Biochemist: The target is an S-protein homolog from Brassicaceae, possibly just one domain. Its site combines a greasy helix with strands and partly polar loops. How does an 83-residue minibinder cover the grease while satisfying the polar groups?

Target: MKTLIIWCLVSQAIILAGNSAEKGDVDFSILIKNEMYNFKKPSVFYHCRSSKKDLGWHKSQPSSEFRWSFEVPQFGNGVMVHNCEFRSRLGTANIEIETLSTTAILCDGQTCKYAIRRNGIYFIGYELYYPFGGIVELSRPVEKLIEPWTPWSPHQLRDLNRSKQNHS

Starting binder: MELIGAPKGTPEHRIQKEILIRVFEFKMRQAIEKMIKKAEKLLDLLESPDSTEEEIERVISEIARLGKSYVFYRNLLERVEAL

Structure prediction before any mutation:
């Protein structure tokens, strides 16, 4: 009884969505979450930018999230690329996020999730297997370290202090 | 081709097409699974005396949004299969 009702609800939602025929831009989101729990100085500054938009510097604390949405042409030849620089007590990390059909496939729906942790920047998504003969399922969630922290060098610490004094 | 950067007729084009087909099928399946879970939650809310109309409407809206996500990927799948 409840299984039939559930399936009817799902089918109705799909039919209604198809009848609306909403053809829009492809909306993707990137979500960055600070997961530096149980760490004395857990603040992380990061700066993300693409060819179309500079999101500026953001200061984050544990559990805070920053999300932004952007359009990827449904039939464009271009790749939307965001470059993000992270700075923390542990050093720096730089990641490149390519948003196109092949890289977005590992995201949760149309949201590409990243976590800032003590070891570095993690991707939170799915694992894709590609054996010949065709596994096609993203069968399990994965949390993958994609960029470890690069510790500050003495020169970098001196340059950082000099830049603060000289106003960059 | 907007969804596929490689030139048509190349091995890279075939590989990208196959990956996209698999991705869009996965996304459609994921949307179905999420809609089922939200539909289960909706039925629980309708049976609960403590649920609010706002909770019920929010879950209905989430199911509708997931339906739109399913159709979106279905449309992309149809287009990729024609490439």
């Amino acid at each position: 009884m409840k299984t039939l009702i559930i399936w009817c609800l799902v089918s109705q939602a799909i039919i209604l969505a198809g009848n609306s025929a909403e053809k829009g831009d492809v909306d993707f989101s990137i979500l960055i979450k600070n997961e530096m729990y149980n760490f004395k100085k857990p603040s992380v500054f990061y700066h993300c930018r693409s060819s179309k938009k500079d999101l500026g510097w953001h200061k984050s604390q544990p559990s805070s999230e920053f999300r932004w949405s952007f359009e990827v042409p449904q039939f464009g030849n271009g790749v939307m690329v965001h470059n993000c620089e992270f700075r923390s007590r542990l050093g720096t990390a730089n990641i490149e996020i390519e948003t196109l059909s092949t890289t977005a496939i590992l995201c949760d729906g149309q949201t590409c999730k990243y976590a800032i942790r003590r070891n570095g920047i993690y991707f939170i998504g799915y694992e894709l297997y590609y054996p010949f003969g065709g596994i096609v399922e993203l069968s399990r969630p994965v949390e993958k370290l994609i960029e470890p922290w690069t510790p500050w060098s003495p020169h970098q610490l001196r340059d950082l202090n000099r830049s603060k004094q000289n106003h960059s | 081709m907007e969804l596929i950067g490689a030139p048509k007729g190349t091995p890279e084009h075939r590989i990208q097409k196959e990956i996209l087909i698999r991705v869009f099928e996965f996304k459609m399946r994921q949307a179905i699974e999420k809609m089922i879970k939200k539909a289960e939650k909706l039925l629980d809310l309708l049976e609960s005396p403590d649920s609010t109309e706002e909770e019920i409407e929010r879950v209905i809206s989430e199911i509708a949004r997931l339906g739109k996500s399913y159709v979106f990927y279905r449309n992309l799948l149809e287009r990729v299969e024609a490439l």

Structural biologist: It lays two helices across the site. All structures and binding effects here are computed estimates that only experiments could confirm. Each variant is built on the incumbent, the best design so far.

Biochemist: Take F26→L with G67→I. Binder F26 rests against target Y126 and L138, while G67 grazes target A13 and A17. What is the predicted consequence?

Structural biologist: Reduced binding is predicted, so the start stays. No reliable binding arrangement emerges. Isoleucine may crowd the target helix, or the aromatic ring may be missed.

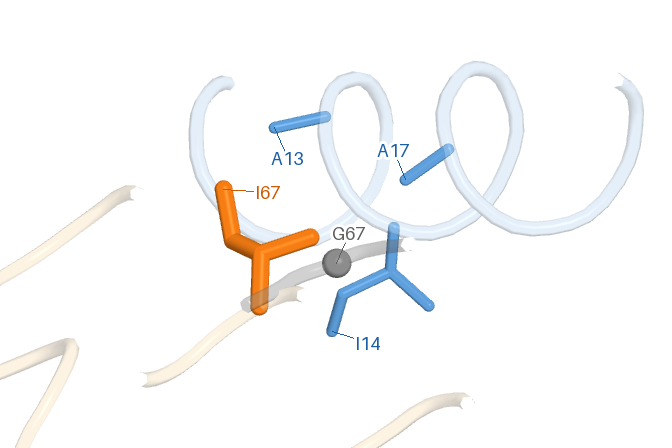
G67→I beside target A13, I14 and A17, with the old side chain gray, the new one orange and target residues blue. Each close-up shows one of several predicted models, with close polar atoms joined by dashes; the text counts only contacts that most of the models share.

Biochemist: Does G67→A with Y73→F, where the tyrosine skims target G109, leave less predicted affinity?

Structural biologist: No, more is predicted, and this becomes the incumbent. A67 nestles against target A13 and I14, and F73 against target A104 and I105. A methyl probably fills a small gap, while dropping the hydroxyl may suit the nonpolar patch.

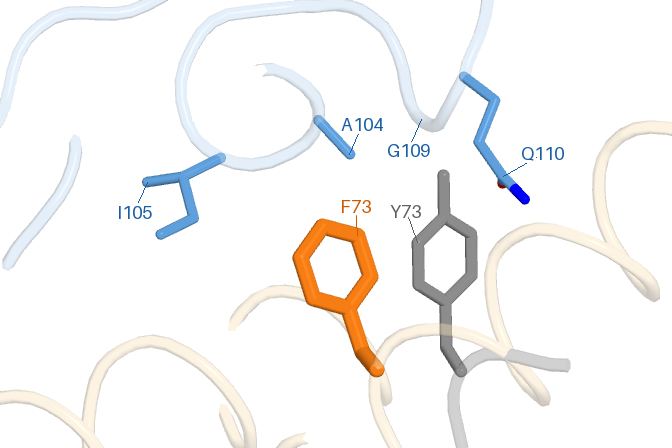
Y73→F with target A104, I105, G109 and Q110.

Biochemist: Consider M1→N, I19→N, A31→Q and R79→Y. Binder M1 touches target T102, I19 target Y130 and R79 target F75; A31 has no steady partner. Is the modelled association less stable?

Structural biologist: No, it is modelled as more stable, and all are kept. N1 hydrogen-bonds through its backbone to target N77, N19 meets target E137, Y79 stays on target F75, and Q31 remains free. Polar groups may suit these loops, but no substitution can claim the credit alone.

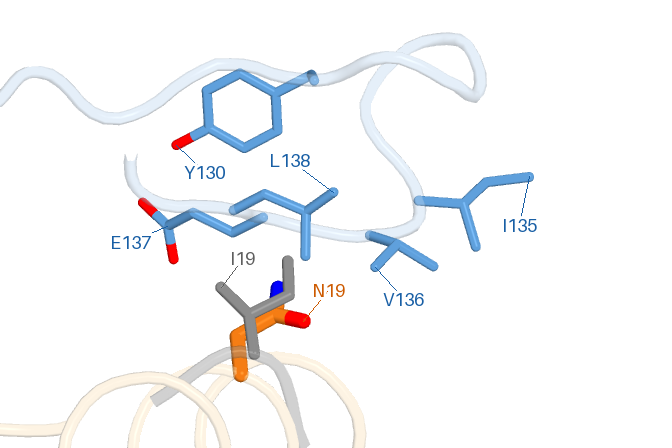
I19→N with target Y130 and I135 through L138.

Biochemist: What follows from I36→V with A67→R? Binder I36 leans on target I6, and A67 on target A13 and I14.

Structural biologist: Greatly reduced predicted binding, so both are dropped. The complex has no dependable modelled arrangement. Arginine is probably too large for that gap, though shortening I36 could contribute.

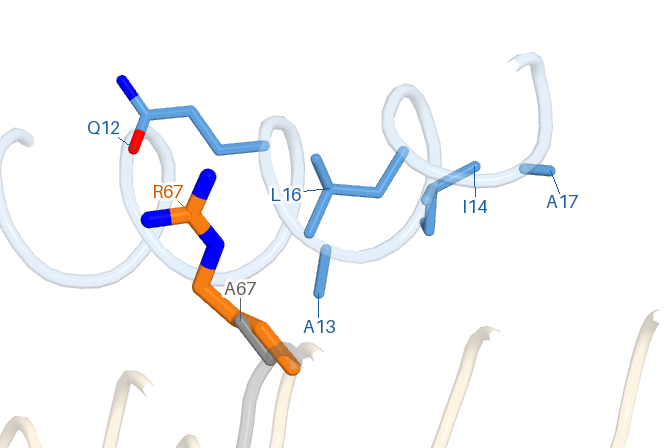
A67→R with target A13, I14 and A17.

Biochemist: Now K34→N, D44→E, E47→Q and K68→Y. Binder K34 and E47 form salt bridges with target D108 and K2, respectively. D44 brushes target K2, and K68 brushes target A17 and Q110. Does computed affinity fall?

Structural biologist: No, it is predicted to be about the same, and the incumbent stays. Both bridges go and E44 has no steady partner, but Y68 hydrogen-bonds to target D27's backbone, and binder S69 to target Q110. Either these compensate or the bridges contribute little.

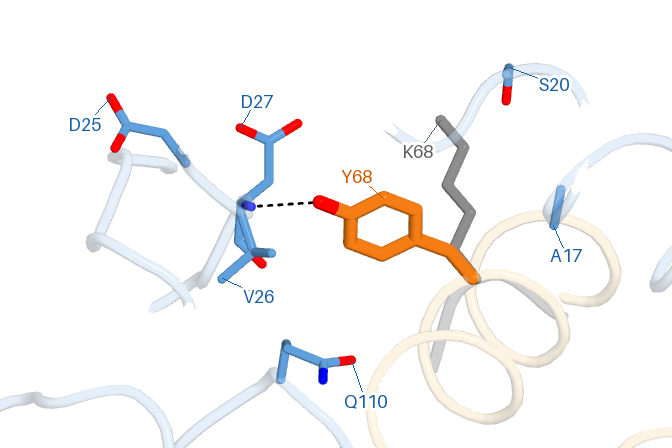
K68→Y with target A17, D27 and Q110.

Biochemist: Do M35→V, L43→A, D44→N and R74→T destabilize the modelled complex? Binder M35 covers target V10 and I14, and L43 covers target K2, I5 and I6. D44 and R74 only skim target K2 and I14, respectively.

Structural biologist: No, computed stability is about the same, and none is kept. V35 retains only target V10, while A43 and T74 contribute little contact. N44 hydrogen-bonds to target K2, and binder I32 and L42 settle against the target helix, perhaps offsetting the losses.

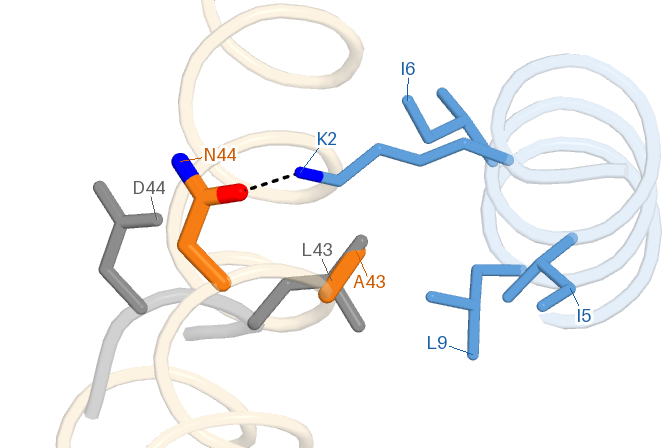
L43→A and D44→N with target K2, I5, I6 and L9.

Biochemist: Summarize K27→S, K34→N, A39→S and D44→T. Binder K27 lies against target I105 and hydrogen-bonds to its backbone. A39 touches target I6, K34 pairs with target D108, and D44 grazes target K2.

Structural biologist: Binding is predicted to weaken, so the incumbent stands. S27 and T44 lack steady partners, N34 loses the bridge, and S39 still touches target I6. Changes at binder 34 and 44 are tolerated in other variants, so I suspect the lost lysine at 27, or the hydroxyl at 39 facing grease.

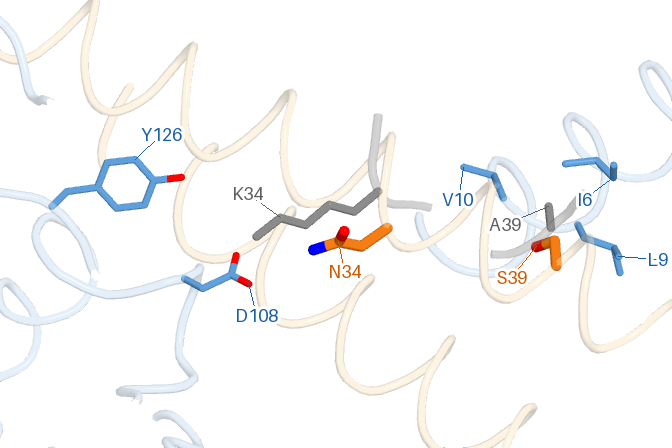
A39→S and K34→N with target I6, V10, D108 and Y126.

Biochemist: Is V23→I with I32→F expected to cost affinity? Binder V23 contacts target I105, while I32 now only brushes target V10 and I14.

Structural biologist: No, predicted affinity rises, and both carry forward. I23 spans target I105, L128 and V136, and F32 covers target W7, V10 and I14. Both probably bury more hydrophobic surface. Binder N19 also gains a hydrogen bond to target V136's backbone.

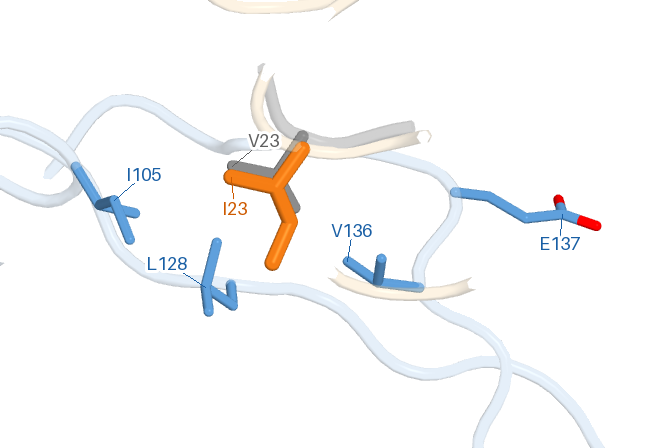
V23→I with target I105, L128 and V136.

Biochemist: Is the predicted association less stable with E18→L and V71→Y? Binder E18 grazes target I135, and V71 sits against target A17 and G18.

Structural biologist: Yes, the model makes it less stable, and neither is kept. L18 gains nothing, while Y71 shifts to target G18 and A21. A ring may be too bulky where the helices approach closely.

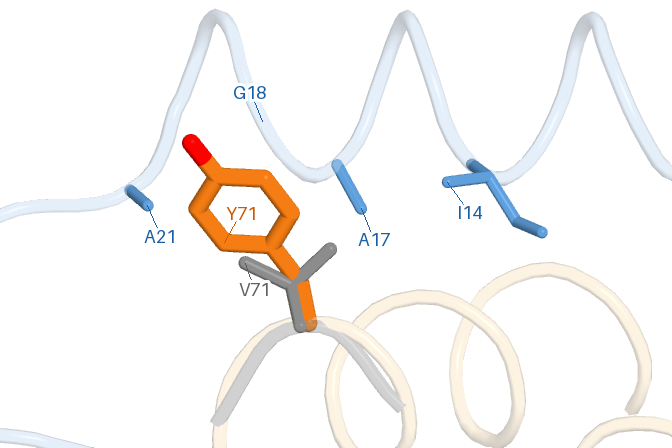
V71→Y with target A17, G18 and A21.

Biochemist: What about M35→I with L42→Q? Binder M35 lies on target V10 and I14, and L42 skims target L9.

Structural biologist: Predicted binding is essentially unaltered, so the incumbent remains. I35 keeps the same partners and Q42 stays marginal. Position 35 seems to accept various aliphatic shapes.

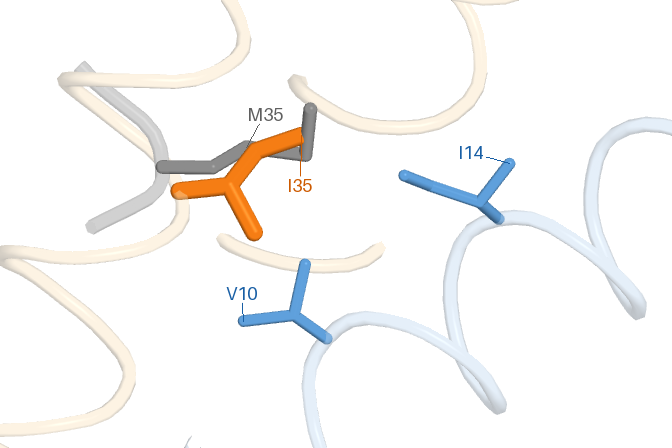
M35→I with target V10 and I14.

Biochemist: Does R22→M with K27→M reduce the predicted affinity? Binder R22 contacts target I135 and V136. K27 rests on target I105 and hydrogen-bonds to the backbone there and at target C107.

Structural biologist: Yes, far less affinity is predicted, and both are discarded. M22 keeps only target I135. M27 still touches target I105 but, like serine earlier, makes no hydrogen bonds there. Lysine's ammonium group probably matters, although losing the arginine may also hurt.

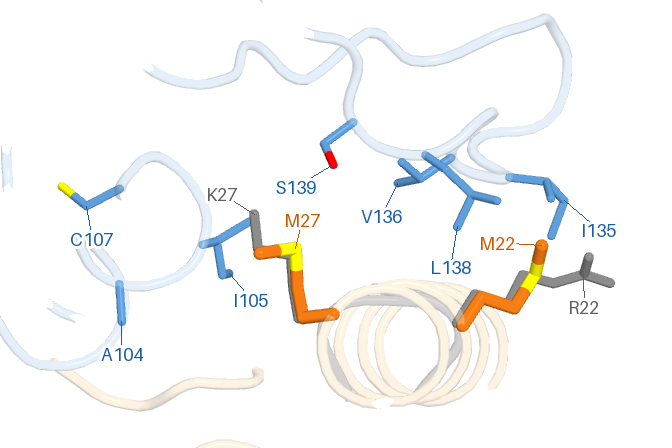
K27→M and R22→M with target I105, C107, I135 and V136.

Biochemist: Do L3→M and S69→N loosen the modelled association? Binder L3 has slight contact with target T102, and S69 with target G109 and Q110.

Structural biologist: No, it is expected to be more stable, making this the incumbent. M3 settles onto target T102, N69 lightly touches the target's D108–Q110 loop, and binder R65 gains a salt bridge with target D108. Methionine's reach or that indirect pairing could explain it.

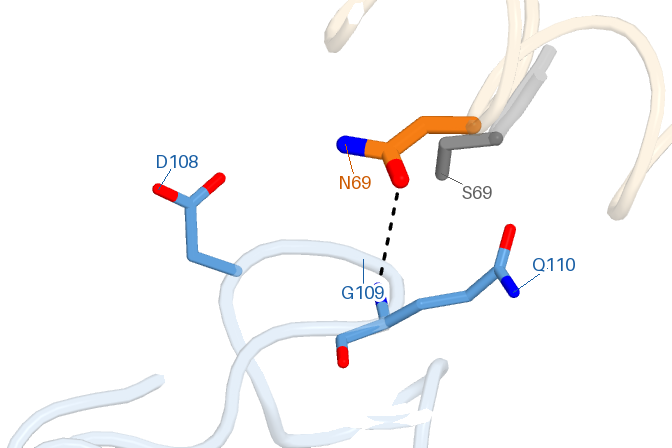
S69→N with target D108, G109 and Q110.

Biochemist: Summarize E2→I, K34→Y, L43→Y and R74→I. Binder E2 grazes target N77, K34 now hydrogen-bonds to target Y126, L43 covers target K2, I5 and I6, and R74 skims target I14 and G18.

Structural biologist: Predicted binding drops sharply, and all are set aside. I2 meets target N77 and L100, but Y34 and I74 have no steady partners. Y43 loses target I6, and binder E47 loses its bridge to target K2. Since alanine is tolerated at 43, excess bulk there is one possible cause.

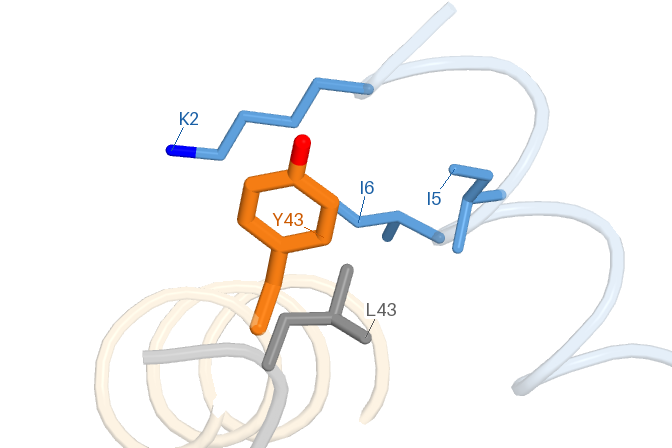
L43→Y with target K2, I5 and I6.

Biochemist: Does F32→I with A67→Q leave less computed affinity? Binder F32 covers target W7, V10 and I14, and A67 sits against target A13 and I14.

Structural biologist: Yes, much less is predicted, so the incumbent holds. I32 retains only target I14. Q67 hydrogen-bonds to target A13's backbone, but binder V71 loses target G18, and binder R65 nears the like-charged target K113. Crowding at 67 would fit the isoleucine and arginine variants, though the lost ring may share the blame.

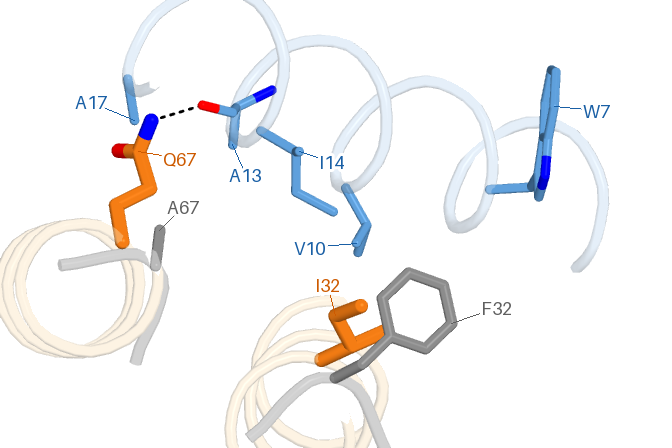
A67→Q and F32→I with target W7, V10, A13, I14 and A17.

Biochemist: Is the complex expected to be less stable with E2→K and I63→L? Binder E2 brushes target N77, and I63 brushes target A13.

Structural biologist: Yes, computed stability falls, and neither is kept. L63 sits more firmly on target A13, and the new lysine remains peripheral, so the contacts don't explain the loss.

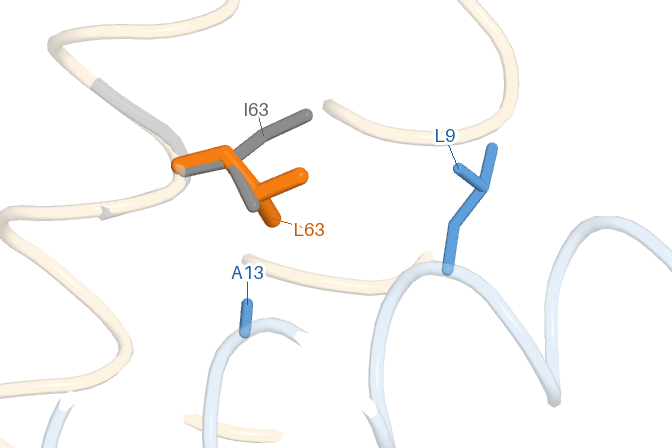
I63→L with target L9 and A13.

Biochemist: What does F72→L do? Binder F72 lies among target V26, F28, S101, A104 and Q110.

Structural biologist: It enhances predicted binding and is adopted. L72 keeps target V26, F28 and Q110, and trades target S101 and A104 for Q74. Binder N75 gains a hydrogen bond to target Q74, and binder R65 to target D108's backbone. The smaller side chain may let its neighbors seat better.

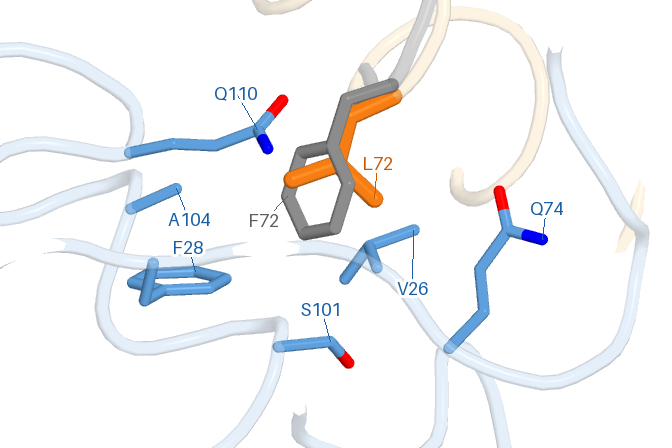
F72→L with target V26, F28, Q74, S101, A104 and Q110.

Biochemist: Which design is best overall?

Structural biologist: That last variant, predicted to bind far better than the start, with a confidently modelled interface. It carries M1→N, L3→M, I19→N, V23→I, A31→Q, I32→F, G67→A, S69→N, F72→L, Y73→F and R79→Y.

Final binder: NEMIGAPKGTPEHRIQKENLIRIFEFKMRQQFEKMIKKAEKLLDLLESPDSTEEEIERVISEIARLAKNYVLFRNLLEYVEAL

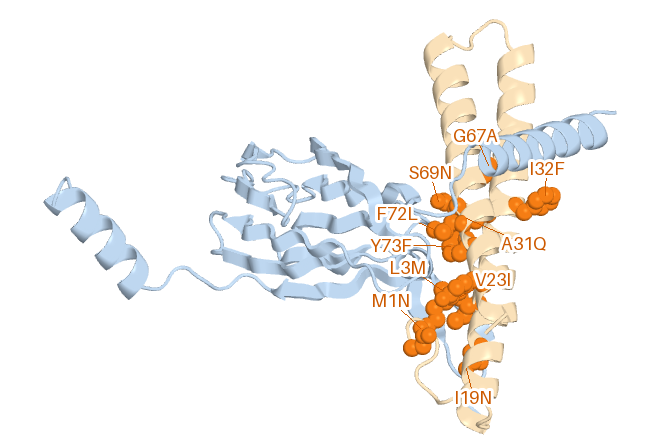
The final complex, with the target pale blue, the binder pale orange and side chains that differ from the start as orange spheres.

Biochemist: So what does this target want?

Structural biologist: The predictions favor hydrophobic side chains sized to their spaces. Along the target helix, that means phenylalanine at binder 32, aliphatic residues at 35 and 36, and compact alanine at 67 and valine at 71. Binder I23 and F73 cover the patch around target I105, and leucine beats phenylalanine at 72, beside target V26 and F28.

They also favor polar groups that reach the target's backbone: binder K27 at target I105, N19 at V136, R65 at D108 and N69 at Q110. Salt bridges from binder 34 and 47 look more negotiable. Avoid bulk at binder 67, and probably at 43 and 71, and avoid replacing K27. Apart from F72→L, these preferences are inferred from substitutions made in combination.